# Side-chain swaps in a minibinder for an Rrf2 family regulator

The target is an Rrf2 family transcriptional regulator from a Bacillota bacterium.

Target sequence: MQTEGGRMFKVSTKLRYGLRFLADLALYGNEGVISTKEVALRQHVSNNYLRQLVMQLSKEKIIGSARGKHGGVFLLKKPEEITLYDLYVLFEGKVQVVDCVDEHFTCDFDISLCTTRNLWIDLNRHIVEYLKKTTLKTILEEKGE

Starting binder sequence: PLTLEEFERLFDDEKKFEKHRAAWDVYKEENGPDASVRDFLEFMAEVNIGNKDYFERLLKELQ

Predicted starting complex, target first:
């Protein structure tokens, strides 16, 4: 995770669509179980892309999948239990603003002389704290009614 | 535990019954043998913020 991709912290398309998907389930699931086709149409994403999100979210028990002709998906966790941190880690992995916040990173520069490493560690911690305190419920309440 | 017939009576068509029966089976598997249909409906009311009234109505009919 550290060296291939996601070297820089960012909000990916997968995280954005994962959040929109979960919000859709909470807001528009009139009978609580929604076909993935219906969500895909409303969210303007391909059925294949949405199925990949469903697979990851189901594996983590964030959603359930009811099989059958009239089946669909539904939330298995309360909105206040679904943190942005858990979703970020699920889709992106470790929160890392720069390499030097990683305890396993070997820096060519002498750490005892580095004047900025602690700044980045502190920034990274603030980002993690924000992600952990922000939940699906937080997002839905800011949307309003 | 609640009988299947009592659960079925909460829904006015077969499509809704099948949908919710399938979801109840998943919920029960994840929450253990002590989970009740009332627990399931209360949970569904909490997670479906946009339509709490639907599940709250079902809860009233479960008496």
């Amino acid at each position: 995770m550290q060296t291939e991709g996601g070297r820089m912290f960012k909000v990916s398309t997968k995280l954005r669509y994962g959040l929109r998907f979960l919000a859709d389930l909470a807001l528009y699931g009139n009978e609580g179980v929604i076909s993935t086709k219906e969500v895909a149409l409303r969210q303007h994403v391909s059925n294949n892309y949405l199925r990949q999100l469903v697979m990851q979210l189901s594996k983590e028990k964030i959603i359930g999948s009811a099989r059958g002709k009239h089946g669909g998906v539904f939330l298995l966790k309360k909105p206040e239990e679904i943190t942005l941190y858990d979703l970020y880690v699920l889709f992106e992995g470790k929160v890392q603003v720069v390499d030097c916040v990683d305890e396993h990173f070997t820096c060519d520069f002498d750490i005892s002389l580095c004047t900025t490493r602690n700044l980045w560690i502190d920034l990274n911690r603030h980002i993690v704290e924000y992600l952990k305190k922000t939940t699906l419920k937080t997002i839905l309440e800011e949307k309003g009614e | 535990p609640l009988t299947l017939e009592e659960f079925e009576r909460l829904f006015d068509d077969e499509k809704k019954f099948e949908k919710h029966r399938a979801a109840w089976d998943v919920y029960k598997e994840e929450n253990g043998p002590d989970a009740s249909v009332r627990d399931f409906l209360e949970f569904m009311a909490e997670v479906n913020i946009g339509n709490k009234d639907y599940f709250e109505r079902l809860l009233k009919e479960l008496q």

All structures and binding outcomes here are computational predictions, and none has been measured.

## Trial 1: A22->F and E46->D

Problem: What follows from swapping the starting binder's A22->F in helix 2 and E46->D in helix 3?

Solution: The predicted effect is negative, so the starting design remains the current lead. Originally, A22 rests against target A66 and E46 forms a salt bridge with target K78. The variant cannot be placed reliably. Phenylalanine may crowd its site, or the shorter aspartate may reach the lysine poorly, but neither swap is isolated.

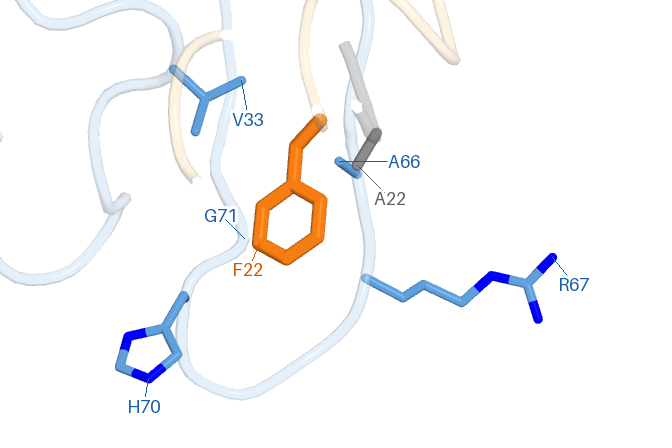
Binder A22->F near target V33, A66 and H70, with the old side chain gray, the new one orange and target residues blue. In every panel, a dashed line is a polar contact in that particular model; the text goes by what most predictions agree on, which may be fewer bonds.

## Trial 2: E30->Q and V47->A

Problem: How does the binder fare with E30->Q in helix 2 and V47->A in helix 3?

Solution: Predicted binding is about the same, and neither swap is kept. Neutral Q30 loses the salt bridge to target K61 but still lies against K61 and L76. The smaller A47 retains target L75 while giving up K78 and P79. Elsewhere, binder V26 and N48 gain contacts as A22 and M44 lose some, so the changes may offset one another.

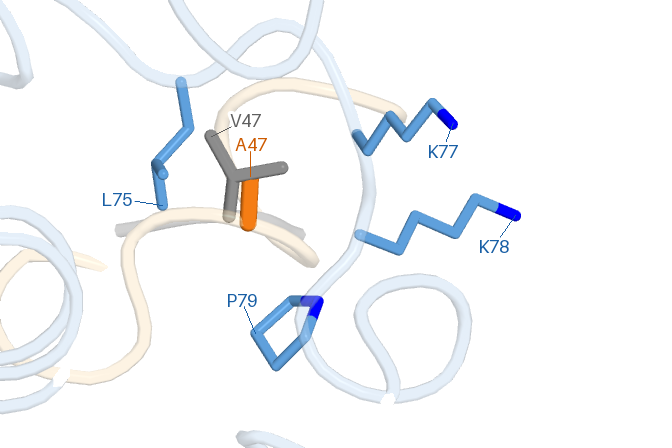
Binder V47->A beside target L75, K78 and P79.

## Trial 3: E30->R

Problem: What does reversing a charge in binder helix 2 with E30->R do?

Solution: By the model, the variant is less likely to bind, and it is dropped. E30 pairs with target K61 and touches L76, whereas the arginine variant has no dependable placement. Repulsion between arginine and the target lysine is a plausible cause.

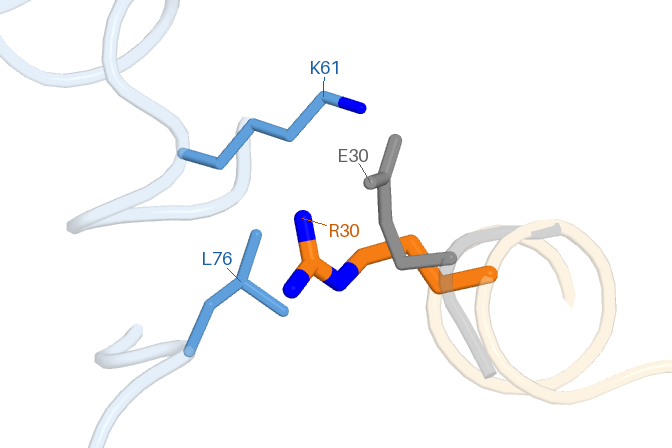
Binder E30->R with target K61 and L76.

## Trial 4: K15->R

Problem: Does K15->R, which preserves a positive charge in binder helix 2, change the prediction?

Solution: The predicted effect is neutral, and the current lead stands. Arginine meets target H70 just as lysine does, suggesting that either long side chain serves here. Binder E30 slips away from target L76 at no evident cost.

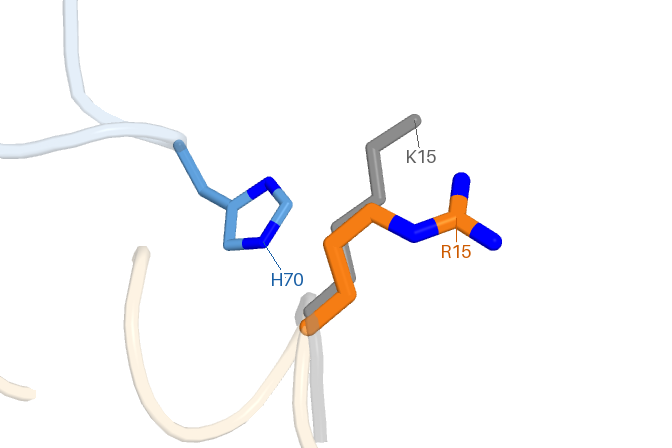
Binder K15->R next to target H70.

## Trial 5: V26->D and F55->L

Problem: The binder takes V26->D in helix 2 and F55->L in helix 4. What happens?

Solution: It is far less likely to bind, by the model, and both swaps are discarded. In the current lead, V26 sits against target F74, and F55 against target E31 and G32. The new arrangement is too uncertain to read. Burying a charged aspartate beside an aromatic ring is probably costly, though the leucine could contribute.

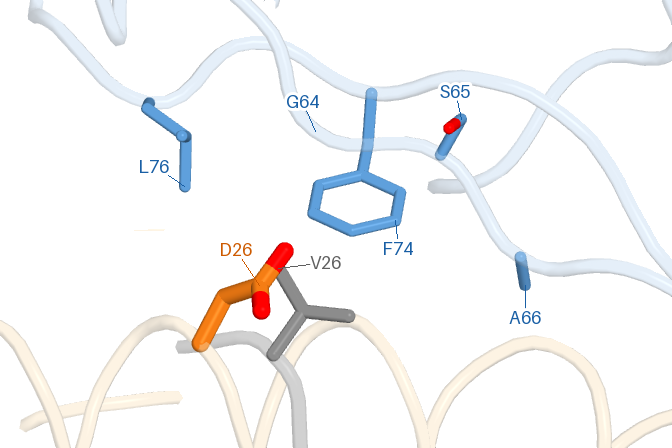
Binder V26->D among target G64, A66, F74 and L76.

## Trial 6: E18->D

Problem: What comes of shortening an acidic side chain in binder helix 2 with E18->D?

Solution: The design is about as likely to bind, by the model, so E18 stays. Glutamate only grazes target H70, while aspartate makes fuller contact. Closer contact with this histidine seems to bring little by itself.

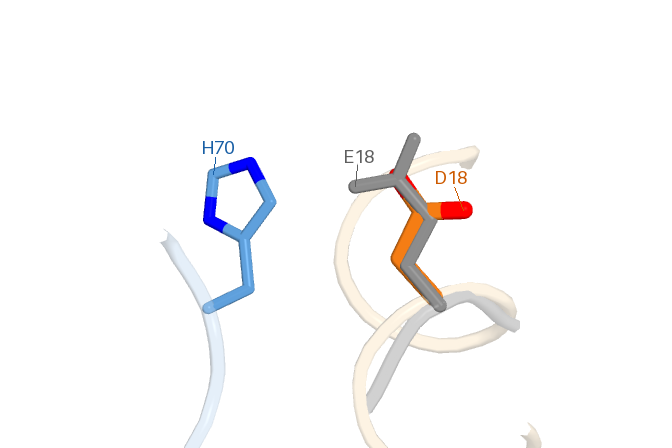
Binder E18->D beside target H70.

## Trial 7: I49->A

Problem: How does I49->A, in the loop between binder helices 3 and 4, affect the design?

Solution: This swap has a negative predicted effect and is not adopted. I49 makes a backbone-to-backbone hydrogen bond with target A26 and leans on target L140. The alanine variant has no trustworthy bound structure. Alanine could supply the same backbone bond, so the likelier loss is hydrophobic bulk.

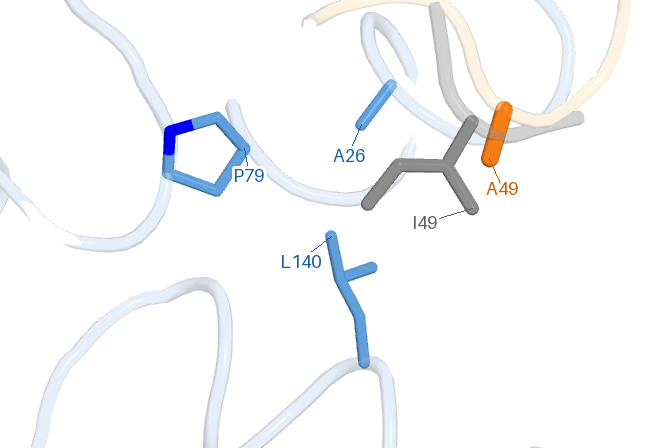
Binder I49->A with target A26, P79 and L140.

## Trial 8: A22->V

Problem: What does a branched side chain, A22->V, do in binder helix 2?

Solution: Predicted binding hardly moves, leaving the current lead in place. A22 touches target A66, while V22 meets target V33 and H70. Binder N48 gains target G29, but binder K15 leaves target H70, and binder K16 loses its contact and salt bridge with target E31. Valine appears to redistribute contacts without a net gain.

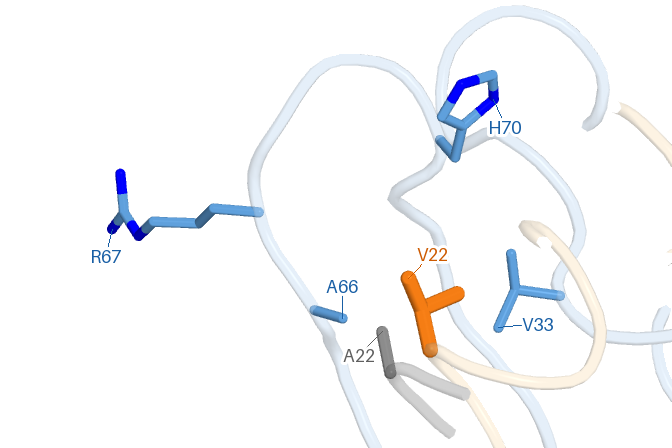
Binder A22->V near target V33, A66 and H70.

## Trial 9: K19->D and N51->Q

Problem: What results from pairing K19->D in binder helix 2 with N51->Q in the loop before helix 4?

Solution: Binding becomes less likely, by the model, and the pair is set aside. K19 forms a salt bridge with target E31 and touches V33, while N51 lies against target N30. The variant's contacts cannot be assigned with confidence. Aspartate may repel target E31, although its effect cannot be separated from that of the longer glutamine.

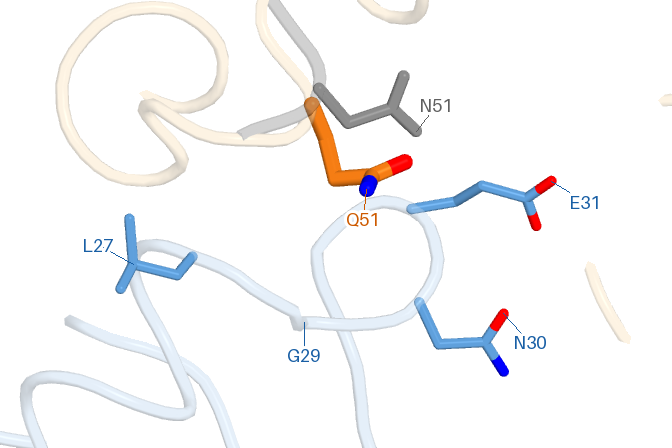
Binder N51->Q beside target L27, G29, N30 and E31.

## Trial 10: V26->F

Problem: How does binder helix 2 respond to an aromatic ring through V26->F?

Solution: The predicted effect is negative, so valine stays. V26 nestles against target F74, but with phenylalanine the binder finds no convincing position. Both residues are hydrophobic, which suggests that the ring is too large or the wrong shape for this space.

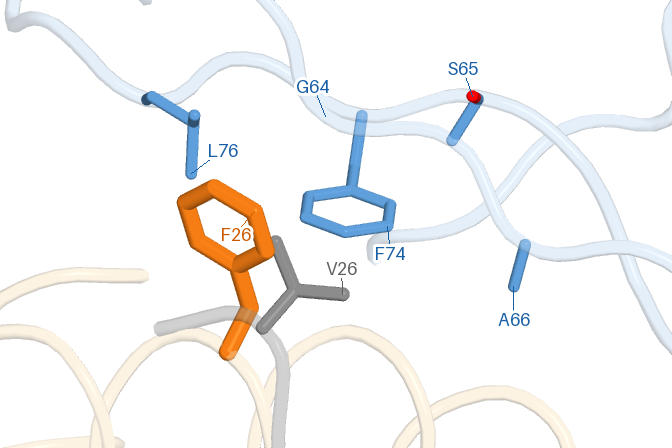
Binder V26->F among target G64, A66, F74 and L76.

## Trial 11: F43->H

Problem: What happens when F43->H exchanges one ring for another in binder helix 3?

Solution: The design is more likely to bind, by the model, and becomes the current lead. F43 lies along target L75, L76 and K77. H43 keeps the L76 contact and hydrogen-bonds to the backbone of target L75. Its ring nitrogens offer polar chemistry that phenylalanine lacks, which may explain the gain.

Helix 2 also adjusts. Binder K19 bonds to the backbone of target V33, and binder V26 reaches target G64 and A66 as binder A22 leaves A66.

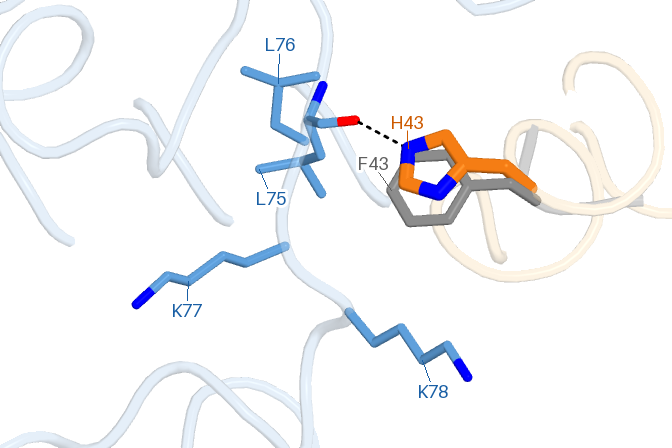
Binder F43->H alongside target L75, L76, K77 and K78.

## Trial 12: I49->H

Problem: With H43 carried forward, what does I49->H do in the binder's loop after helix 3?

Solution: The modelled effect is negative, and I49 is retained. Histidine preserves the backbone bond to target A26 and the contact with L140, but loses target P79. Binder K19 also parts from target H70. Together with the alanine result, this suggests that the site prefers a sizeable aliphatic side chain.

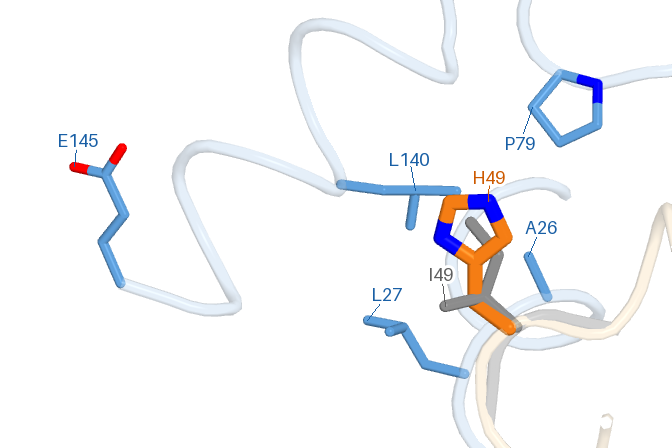
Binder I49->H near target A26, P79 and L140.

## Trial 13: K16->V

Problem: What is the effect of removing a charge from binder helix 2 with K16->V?

Solution: The predicted effect is positive, and V16 joins H43 in the current lead. K16 forms a salt bridge with target E31, which valine merely brushes. Binder K19 now settles against E31, and binder H20 and A23 against target G32. Meanwhile, K19 loses hydrogen bonds to the target backbone at N30 and V33, and binder Y54 leaves target E31.

The smaller residue may let helix 2 sit more snugly on this target loop, though such mixed changes do not settle the cause.

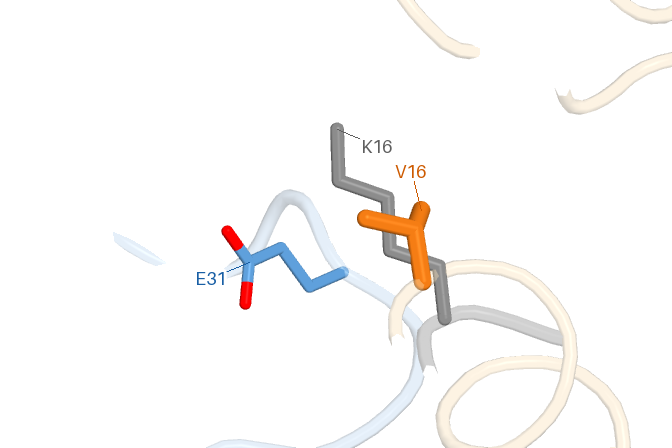
Binder K16->V next to target E31.

## Trial 14: K15->L and E30->Y

Problem: How do K15->L and E30->Y, both in binder helix 2, work out together?

Solution: The model finds binding about equally likely, and neither swap is carried forward. L15 touches target H70 as lysine does. Y30 gives up the salt bridge but still covers target K61 and L76. As with glutamine, a neutral side chain that reaches both seems adequate.

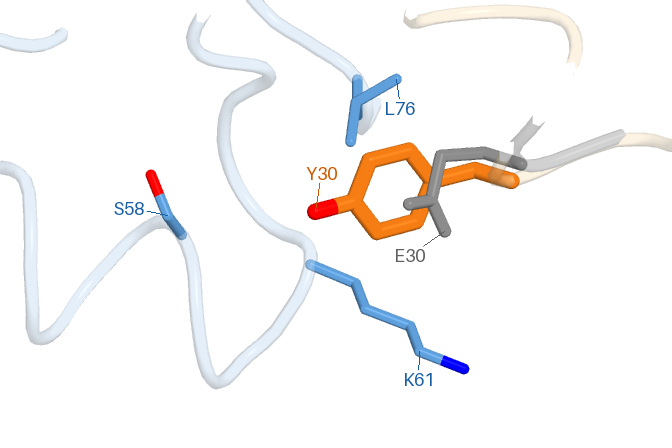
Binder E30->Y with target S58, K61 and L76.

## Trial 15: A22->I and E30->D

Problem: Binder helix 2 receives A22->I and E30->D. Where does that leave the design?

Solution: The predicted effect is strongly negative, and the current lead is unchanged. A22 only skims target A66 and H70, whereas I22 presses on H70, and binder K15 loses that contact. D30 keeps the salt bridge to target K61 but no longer lies snugly against K61 and L76. Reach may matter more than the charge pair here, although crowding by isoleucine could also be responsible.

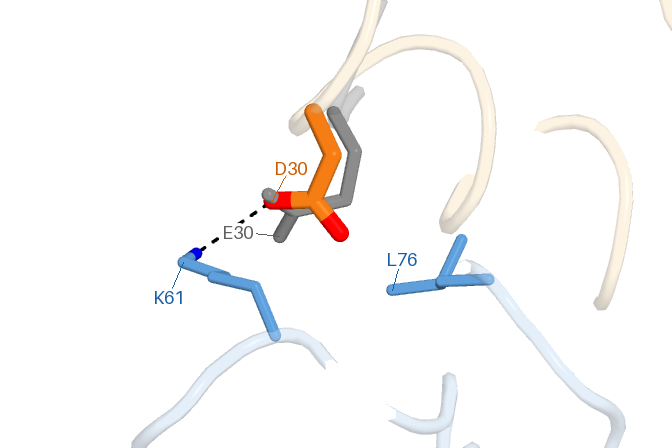
Binder E30->D beside target K61 and L76.

## Trial 16: N51->A and F55->S

Problem: What follows from N51->A in the binder's loop before helix 4 and F55->S within that helix?

Solution: By the model, binding is more likely, and both swaps enter the current lead. N51 hydrogen-bonds to the backbone of target L27 and G29, and both N51 and F55 touch target N30. A51 makes only glancing contact with target A26, L27 and N30, and S55 has no lasting partner on the target.

Elsewhere, binder I49 gains target K137 and L140, and binder V16 gains target E31, while binder K15 and A23 lose target H70 and G32, respectively. Smaller side chains may let the I49 loop seat better, but neither swap can be credited alone.

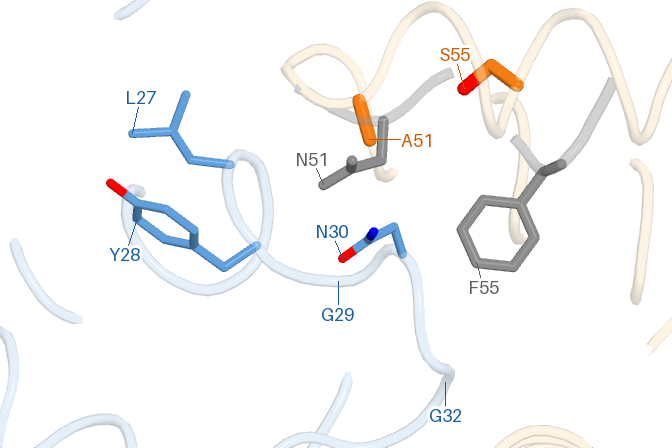
Binder N51->A and F55->S near target L27, G29, N30 and G32.

## Trial 17: K60->R

Problem: What does exchanging basic residues with K60->R do in binder helix 4?

Solution: Predicted binding is essentially unchanged, and K60 stays. Neither lysine nor arginine makes persistent contact with the target, which probably explains the indifference.

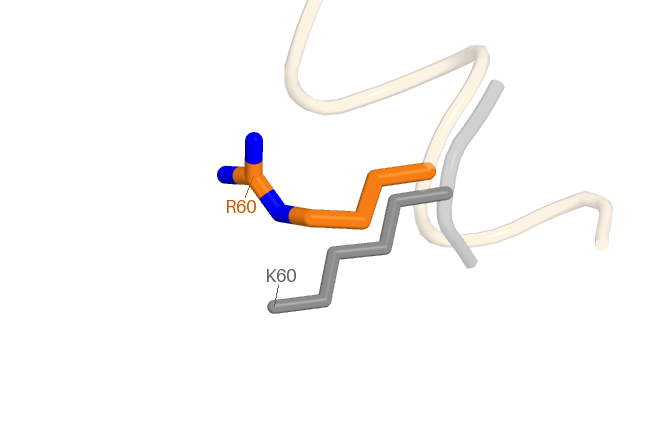
Binder K60->R, with no target residue near enough to draw.

## The design with K16->V, F43->H, N51->A and F55->S

The best design overall comes from trial 16. By the model, it is far more likely to bind than the starting binder, and its interface is predicted with confidence.

Final binder sequence: PLTLEEFERLFDDEKVFEKHRAAWDVYKEENGPDASVRDFLEHMAEVNIGAKDYSERLLKELQ

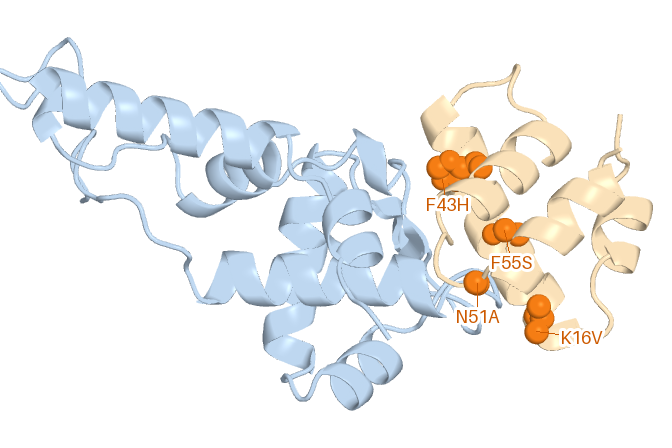
The whole final complex, with the target pale blue, the binder pale orange and side chains that differ from the start as orange spheres.

## What this target wants from a binder

The predictions favor hydrophobic side chains of fitting size. Binder A23, V26 and M44 gather around target F74, while binder I49 meets target P79, K137 and L140. Position 26 appears to suit compact valine, and position 49 a larger aliphatic residue. Binder V47 adds contact with target L75, K78 and P79, though alanine is tolerated there in a paired swap.

Around these contacts, the favored design hydrogen-bonds to the target's backbone: binder H43 to target L75, H20 to target E31, N48 to target G29 and G50 to target A26. Of these residues, only H43 is supported by a swap of its own.

Salt bridges link binder K19 to target E31, E30 to target K61 and E46 to target K78, but not every charge pair seems necessary. Position 30 accepts neutral residues that still reach target K61 and L76, and position 16 does better with valine than lysine. Small residues at binder positions 51 and 55 are favored as a pair.

The predictions argue against phenylalanine at binder position 26, arginine at 30, and alanine or histidine at 49. Aspartate at 19, 26, 30 or 46 and phenylalanine or isoleucine at 22 also warrant caution, though each appears only alongside another swap.